# Minibinder variants against an HTH tetR-type domain-containing protein

The target is a bacterial HTH tetR-type domain-containing protein.

Target sequence: MRADARKNYDHLLAVARDVVTEHGADASMRDIARRADVGLATLFRHFPTREALFEALLRMNVDELIQQAAELETSNPPDEALVSWFRDGVAFVRSYSGICALFATAHADPDSALHASSTALRSAGARLLLRAQAEGTARADIDGVDLFALMSALGWLVGQPGFAPRGDHLFHVITSAILTNRPGNDIKKAT

Starting binder sequence: MSSSDEEADRKFRKIVRNIWRILSDDEDFRRLYREAKESGGEDARIIERDIVKGAEILHSFFF

The two are predicted to dock like this:
Amino acid sequence: MRADARKNYDHLLAVARDVVTEHGADASMRDIARRADVGLATLFRHFPTREALFEALLRMNVDELIQQAAELETSNPPDEALVSWFRDGVAFVRSYSGICALFATAHADPDSALHASSTALRSAGARLLLRAQAEGTARADIDGVDLFALMSALGWLVGQPGFAPRGDHLFHVITSAILTNRPGNDIKKAT
Amino acid sequence: MSSSDEEADRKFRKIVRNIWRILSDDEDFRRLYREAKESGGEDARIIERDIVKGAEILHSFFF
Repeated sequence: MRADARKNYDHLLAVARDVVTEHGADASMRDIARRADVGLATLFRHFPTREALFEALLRMNVDELIQQAAELETSNPPDEALVSWFRDGVAFVRSYSGICALFATAHADPDSALHASSTALRSAGARLLLRAQAEGTARADIDGVDLFALMSALGWLVGQPGFAPRGDHLFHVITSAILTNRPGNDIKKAT
Repeated sequence: MSSSDEEADRKFRKIVRNIWRILSDDEDFRRLYREAKESGGEDARIIERDIVKGAEILHSFFF
């Protein structure tokens, strides 16, 4: 890919990310092209279908979550790494849950790039949980499946129109259910 | 044959039960859910639906 074409590709993908963050699965190719200041034909030259664009966005976000997990492991205590990563995962589900459903078949194909990315994501999340469990700061009776189920439920819920203002409170409730203790800051609840 | 479909359904039901178990062990969640039921029940039904939805999203993409 020529350097100018790669810059156009990356620009289109970045604009598409913003539109999908705002509109989810309702994001349109025409709106993306308009916001990117390109013709619709130019957009389709880079992404021949809406599904090709959405798949590229999914892979980019999943790969970022995998990278974030690795970075958090090296720079944070296990419980803080788990919570910080969980928050980013919830934001991903909020924006992409409708799009995820469109790619269940591609996700199941073991030869697809999307399958490889989501397998690595599952491993990254499970590893963060195991580290917190080994320190005794996450409950021992849950696994990676439970972790992703909670992430999925919270991400869907905070995406509902009536629940967005409660997002921080619900996040606290859910993470409290995963963790076993709070490091040294447990204050009496006189009020 | 039929074991593949039965296993998928069993895994789905186990995920839903585990979400409820994990949340119900938490005092803040128990208070939230109890208050939702006492205020007419609509918020409680939303919570119940969203737990099932979480399991559906997990099944369709993550696992």

The structures and binding effects described here, however plausible, are computed predictions and have not been measured.

1. According to the prediction, the D26→N variant binds far better than the starting binder. In the loop after the binder's first helix, D26 hydrogen-bonds to target S176 and rests against A177. Asparagine keeps both interactions and adds hydrogen bonds to the backbone of target S176 and G184, while binder D25 and E27 form main-chain bonds with target D186 and G184, respectively. An amide can donate hydrogen bonds where a carboxylate cannot, and it costs less to take out of water, so losing the charge probably lets the loop settle against the target. This variant becomes the template, the best design so far, into which further swaps are made.

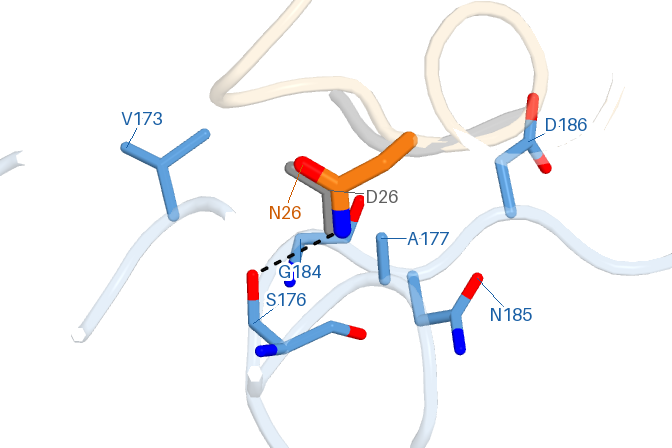
D26→N, with the old side chain in gray, the new one in orange and target residues, including S176, A177, G184 and D186, in blue. Here and below, any dashes link polar atoms that lie close in one sampled model; some don't hold up in repeat predictions, and the text doesn't count them.

2. Once I22→M is made, the modelled interaction is severely undermined relative to the template. I22, on helix 1, sits among target R139, I142, D146, L150 and A177, and its backbone hydrogen-bonds to R139. Methionine still reaches I142, D146 and L150 but lets go of R139 and A177, and binder N26 also comes away from A177. The site seems to suit a compact, branched side chain better than a long, flexible one. I22 stays.

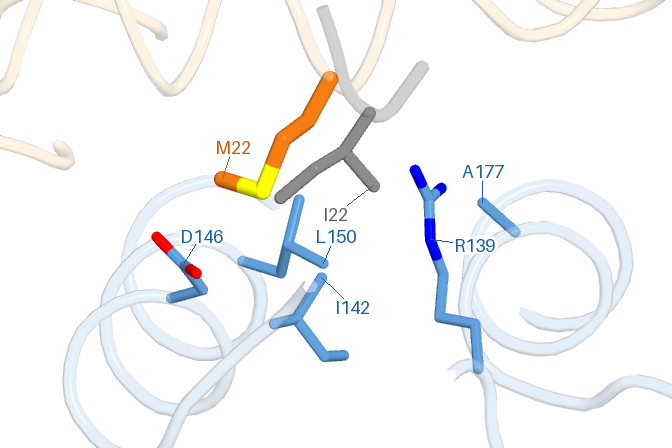
I22→M among target R139, I142, D146, L150 and A177.

3. The F29→V variant is expected to bind much more weakly than the template. The ring of F29, on helix 2, lies against target V173. With valine, the binder cannot be placed reliably, so there are no new contacts to inspect. Valine is also hydrophobic but may simply be too short to bridge the gap, and the template keeps F29.

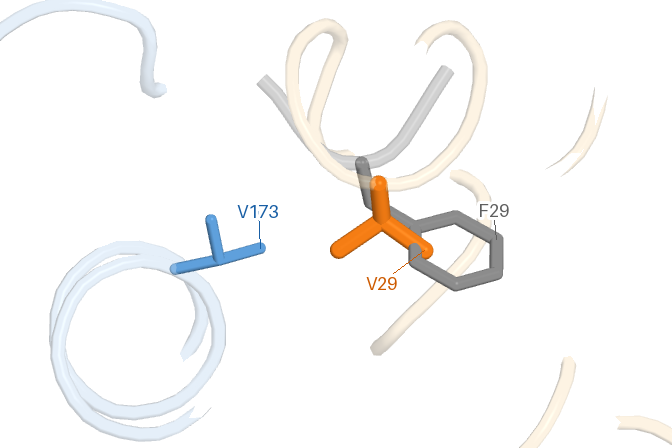
F29→V beside target V173.

4. Our model suggests that D50→W/K53→L hinders recognition of the target. In the template's third helix, D50 touches target W156 and L157, and K53 lies along W156. The new side chains have the same partners, but elsewhere binder D43, F61 and F62 lose their packing against target F163, H107 and F92, respectively. The added bulk may shift the helix enough to loosen both ends, although neither swap can be blamed individually. Neither is kept.

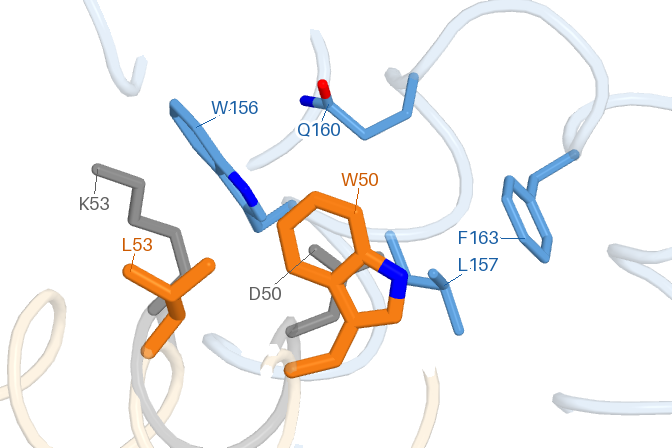
D50→W/K53→L with target W156, L157, Q160 and F163.

5. By the prediction, the I46→V variant binds much as the template does. Either side chain at this helix 3 position leans on target F163, so isoleucine's extra carbon appears to contribute little. The template retains I46.

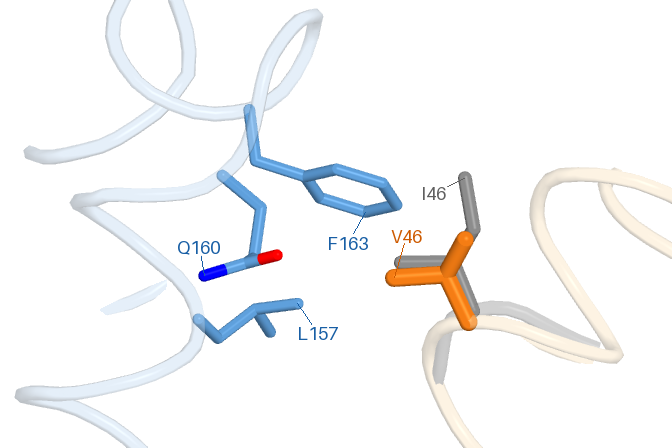
I46→V near target L157, Q160 and F163.

6. With N26→M/E27→L in place, the computed interaction is far weaker than the template's. Binder N26 hydrogen-bonds to target S176 and G184, and E27, at the start of helix 2, pairs its backbone with that of G184. The variant gives no dependable bound arrangement to compare. Two hydrophobic side chains may be a poor match for a turn that meets the target largely through polar groups, but their separate effects are unknown. Both swaps are dropped.

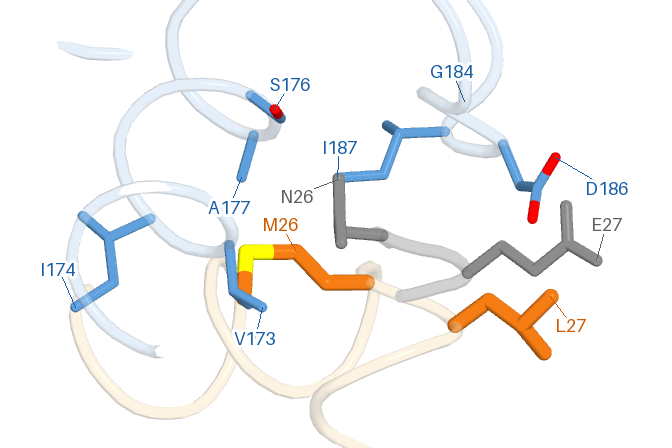
N26→M/E27→L with nearby target residues, including S176, A177, G184 and D186.

7. The I19→S variant should, by the model, show stronger binding than the template. I19, on helix 1, rests on target A149, whereas serine only grazes A149 and L150. Elsewhere, binder D28 meets target V173, and binder I46 and R49 both reach target Q160, the arginine through a hydrogen bond. The hydrogen bonds to target G184 and D186 disappear, so they are apparently dispensable here. A smaller residue at 19 may let the helices reseat more favorably. This variant is the new template.

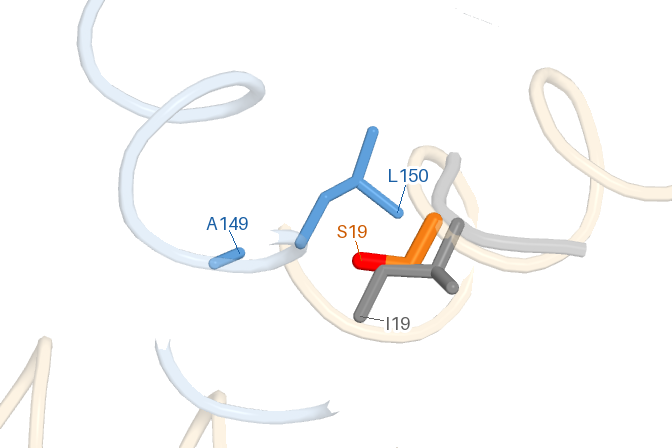
I19→S opposite target A149 and L150.

8. The model suggests that R21→Y/L23→A badly hinders recognition compared with the template. On helix 1, R21 forms a salt bridge and a hydrogen bond with target D141, though it also lies near the positive target R139, and L23 makes a hydrophobic contact with target L150. How the variant would sit on the target is uncertain. The lost charge, the added ring or a cavity left by the leucine could each contribute, and this pair does not separate them. R21 and L23 remain.

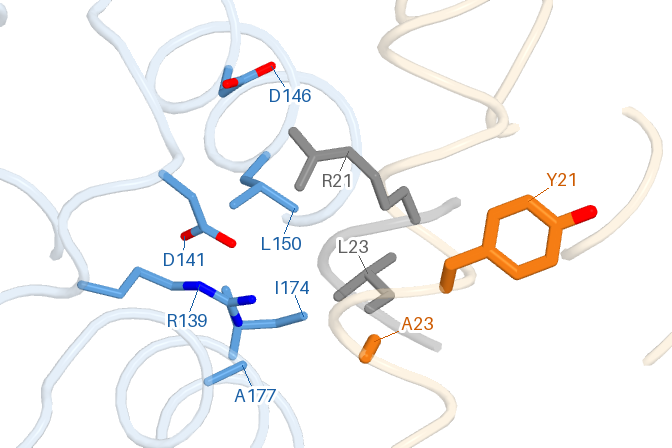
R21→Y/L23→A with target residues including R139, D141, L150 and I174.

9. The R21→D/R49→N variant is predicted to bind about as well as the template. Binder D21 has no lasting contact with the target, so the salt bridge to target D141 goes, along with the repulsion from R139. On helix 3, N49 gives up the hydrogen bond to target Q160 and only brushes W156. New contacts, including binder D50 with target A153 and binder I57 with target V93, may compensate. Neither arginine looks essential, which casts suspicion on L23→A in variant 8 without clearing the tyrosine. The template is unchanged.

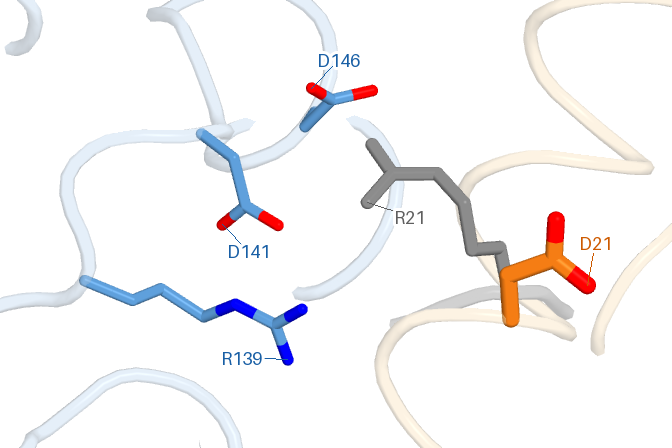
R21→D near target R139, D141 and D146.

10. Once D50→G/L58→A is made, the predicted interaction is strengthened over the template's. Both positions are on helix 3. D50 lies against target W156, while glycine just skims A153, W156 and L157. L58 covers target V145, F148 and A149, and alanine keeps F148 and A149. Binder R49 trades its bond to target Q160 for packing against W156, binder I57 leaves W156, and binder F61 moves from target L114 to L121. Glycine usually costs helix stability, but trimming this face may improve the fit enough to outweigh that. The gain belongs to the pair, and both swaps enter the template.

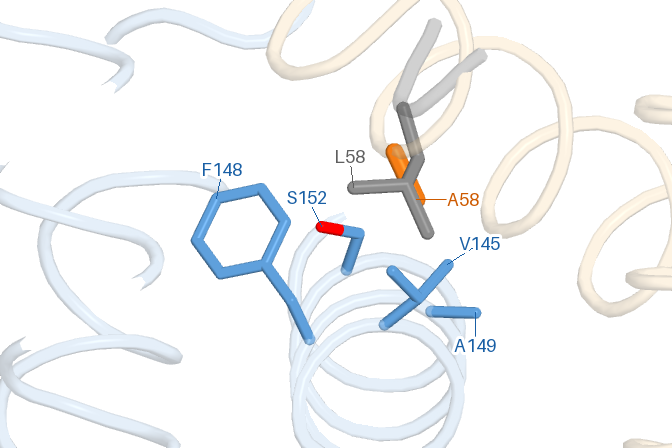
L58→A against target V145, F148, A149 and S152.

11. The N18→D variant is expected to bind on par with the template. N18, on helix 1, touches and hydrogen-bonds to target D146, and aspartate replaces this with two negative charges close together. That would ordinarily be unfavorable, so the local contacts do not explain the result. Some contacts also change around binder residues 60 to 62. N18 is retained.

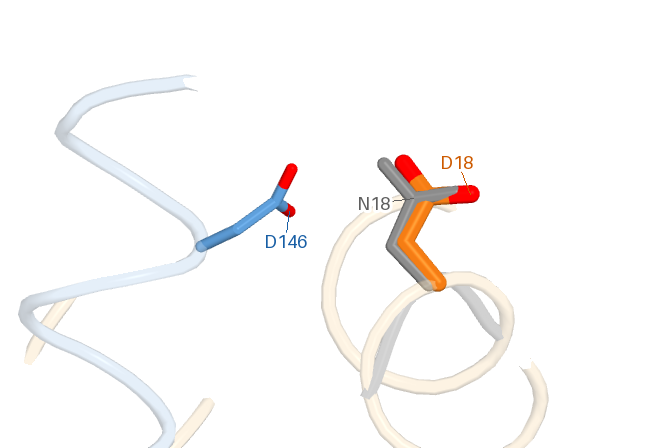
N18→D beside target D146.

12. Our model suggests that N18→H leaves recognition at about the template's level. Histidine, like asparagine, can donate a hydrogen bond, and it reproduces both the bond and the packing with target D146. The ring finds no additional partner, and the swap is not carried forward.

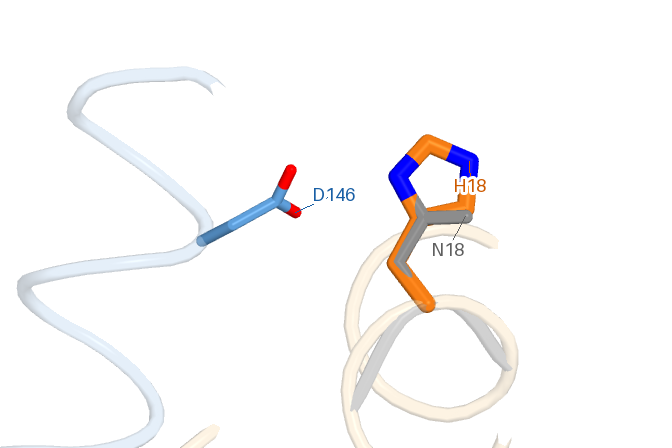
N18→H beside target D146.

13. According to the prediction, the K53→R variant binds much like the template. Lysine and arginine both lay a long side chain against target W156, and arginine also hydrogen-bonds to the backbone of target S97. That bond may do little more than replace one with water. The template keeps K53.

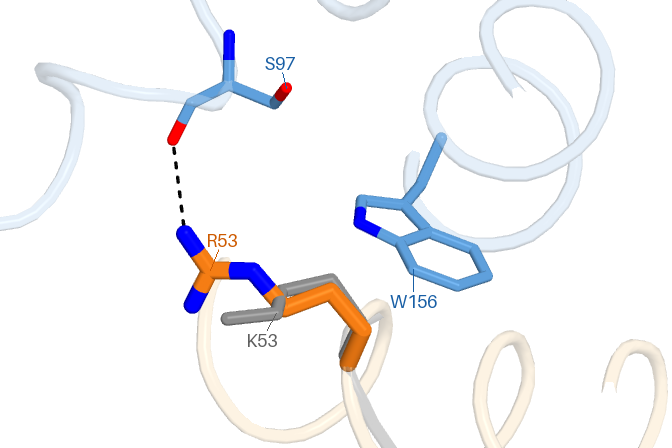
K53→R with target S97 and W156.

14. After N26→S, the modelled interaction is preserved at roughly the template's strength. Serine loses asparagine's hydrogen bond to target S176 and makes only glancing contact with V173, A177 and G184. In this template, then, the amide seems unnecessary, which fits the idea that variant 1 gains mainly by removing a negative charge. N26 stays.

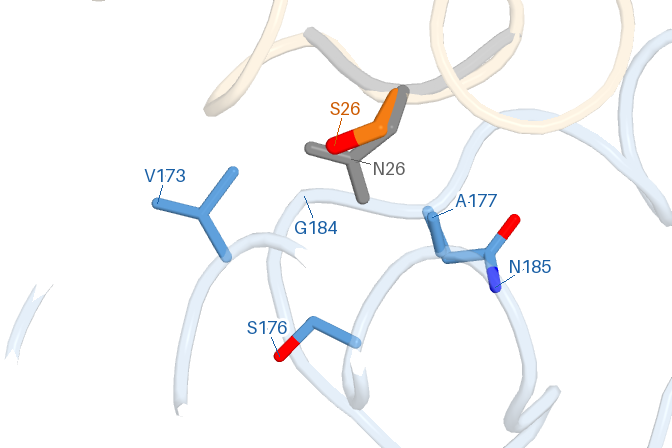
N26→S with target residues including V173, S176, A177 and G184.

15. The S60→A variant will presumably match the template in predicted binding. Near the end of helix 3, S60 makes a main-chain hydrogen bond with target A104, whereas alanine simply rests against that residue. One modest contact appears to stand in for another, and the swap is not adopted.

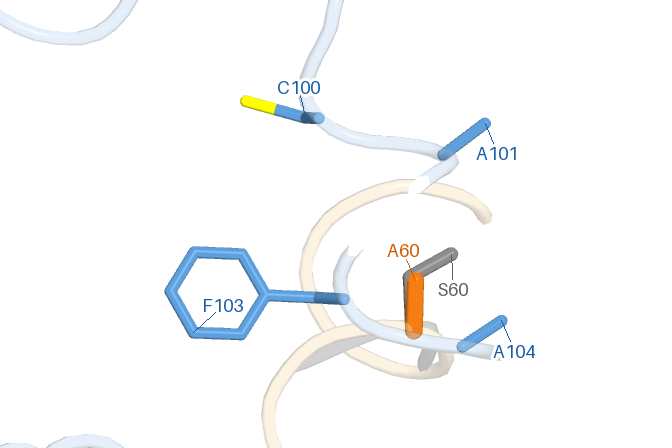
S60→A near target C100, A101, F103 and A104.

The best design overall is variant 10, which carries I19→S/D26→N/D50→G/L58→A. It is predicted to bind far better than the starting binder, and its interface is modelled with confidence.

Final binder sequence: MSSSDEEADRKFRKIVRNSWRILSDNEDFRRLYREAKESGGEDARIIERGIVKGAEIAHSFFF

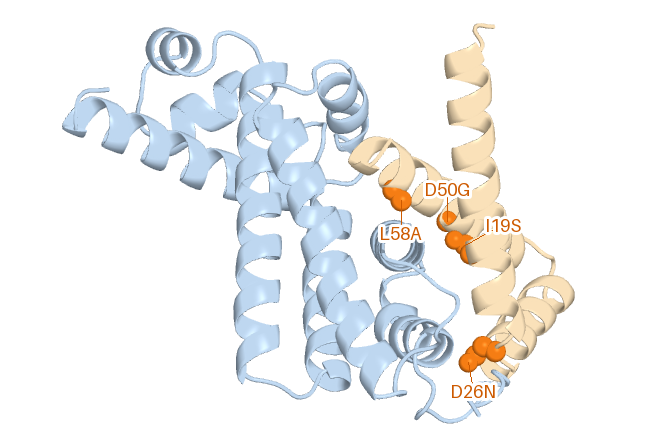
The whole final complex, with the target in pale blue, the binder in pale orange and the side chains that differ from the start as orange spheres.

For this target, the predictions favor well-fitted hydrophobic anchors. The clearest are a branched isoleucine at binder position 22, among target I142, L150 and A177, and a large phenylalanine at 29, against target V173. Leucine at 23, on target L150 and I174, probably belongs with them, though it is changed only as part of a pair. Binder I57, F61, F62 and F63 cover a further patch that includes target F92, C100, L121, V145 and F148, but no swap tests their importance.

Between these anchors, the predictions favor small or neutral residues: asparagine or serine at binder position 26, serine at 19 opposite target A149, and glycine at 50 together with alanine at 58. Either lysine or arginine at 53 suits target W156. Binder positions 18, 46 and 60 tolerate the swaps tried, and an individual hydrogen bond or salt bridge is a poor guide to the outcome. The predictions argue against aspartate at 26, methionine at 22 and valine at 29, and against the pairs N26→M/E27→L, R21→Y/L23→A and D50→W/K53→L.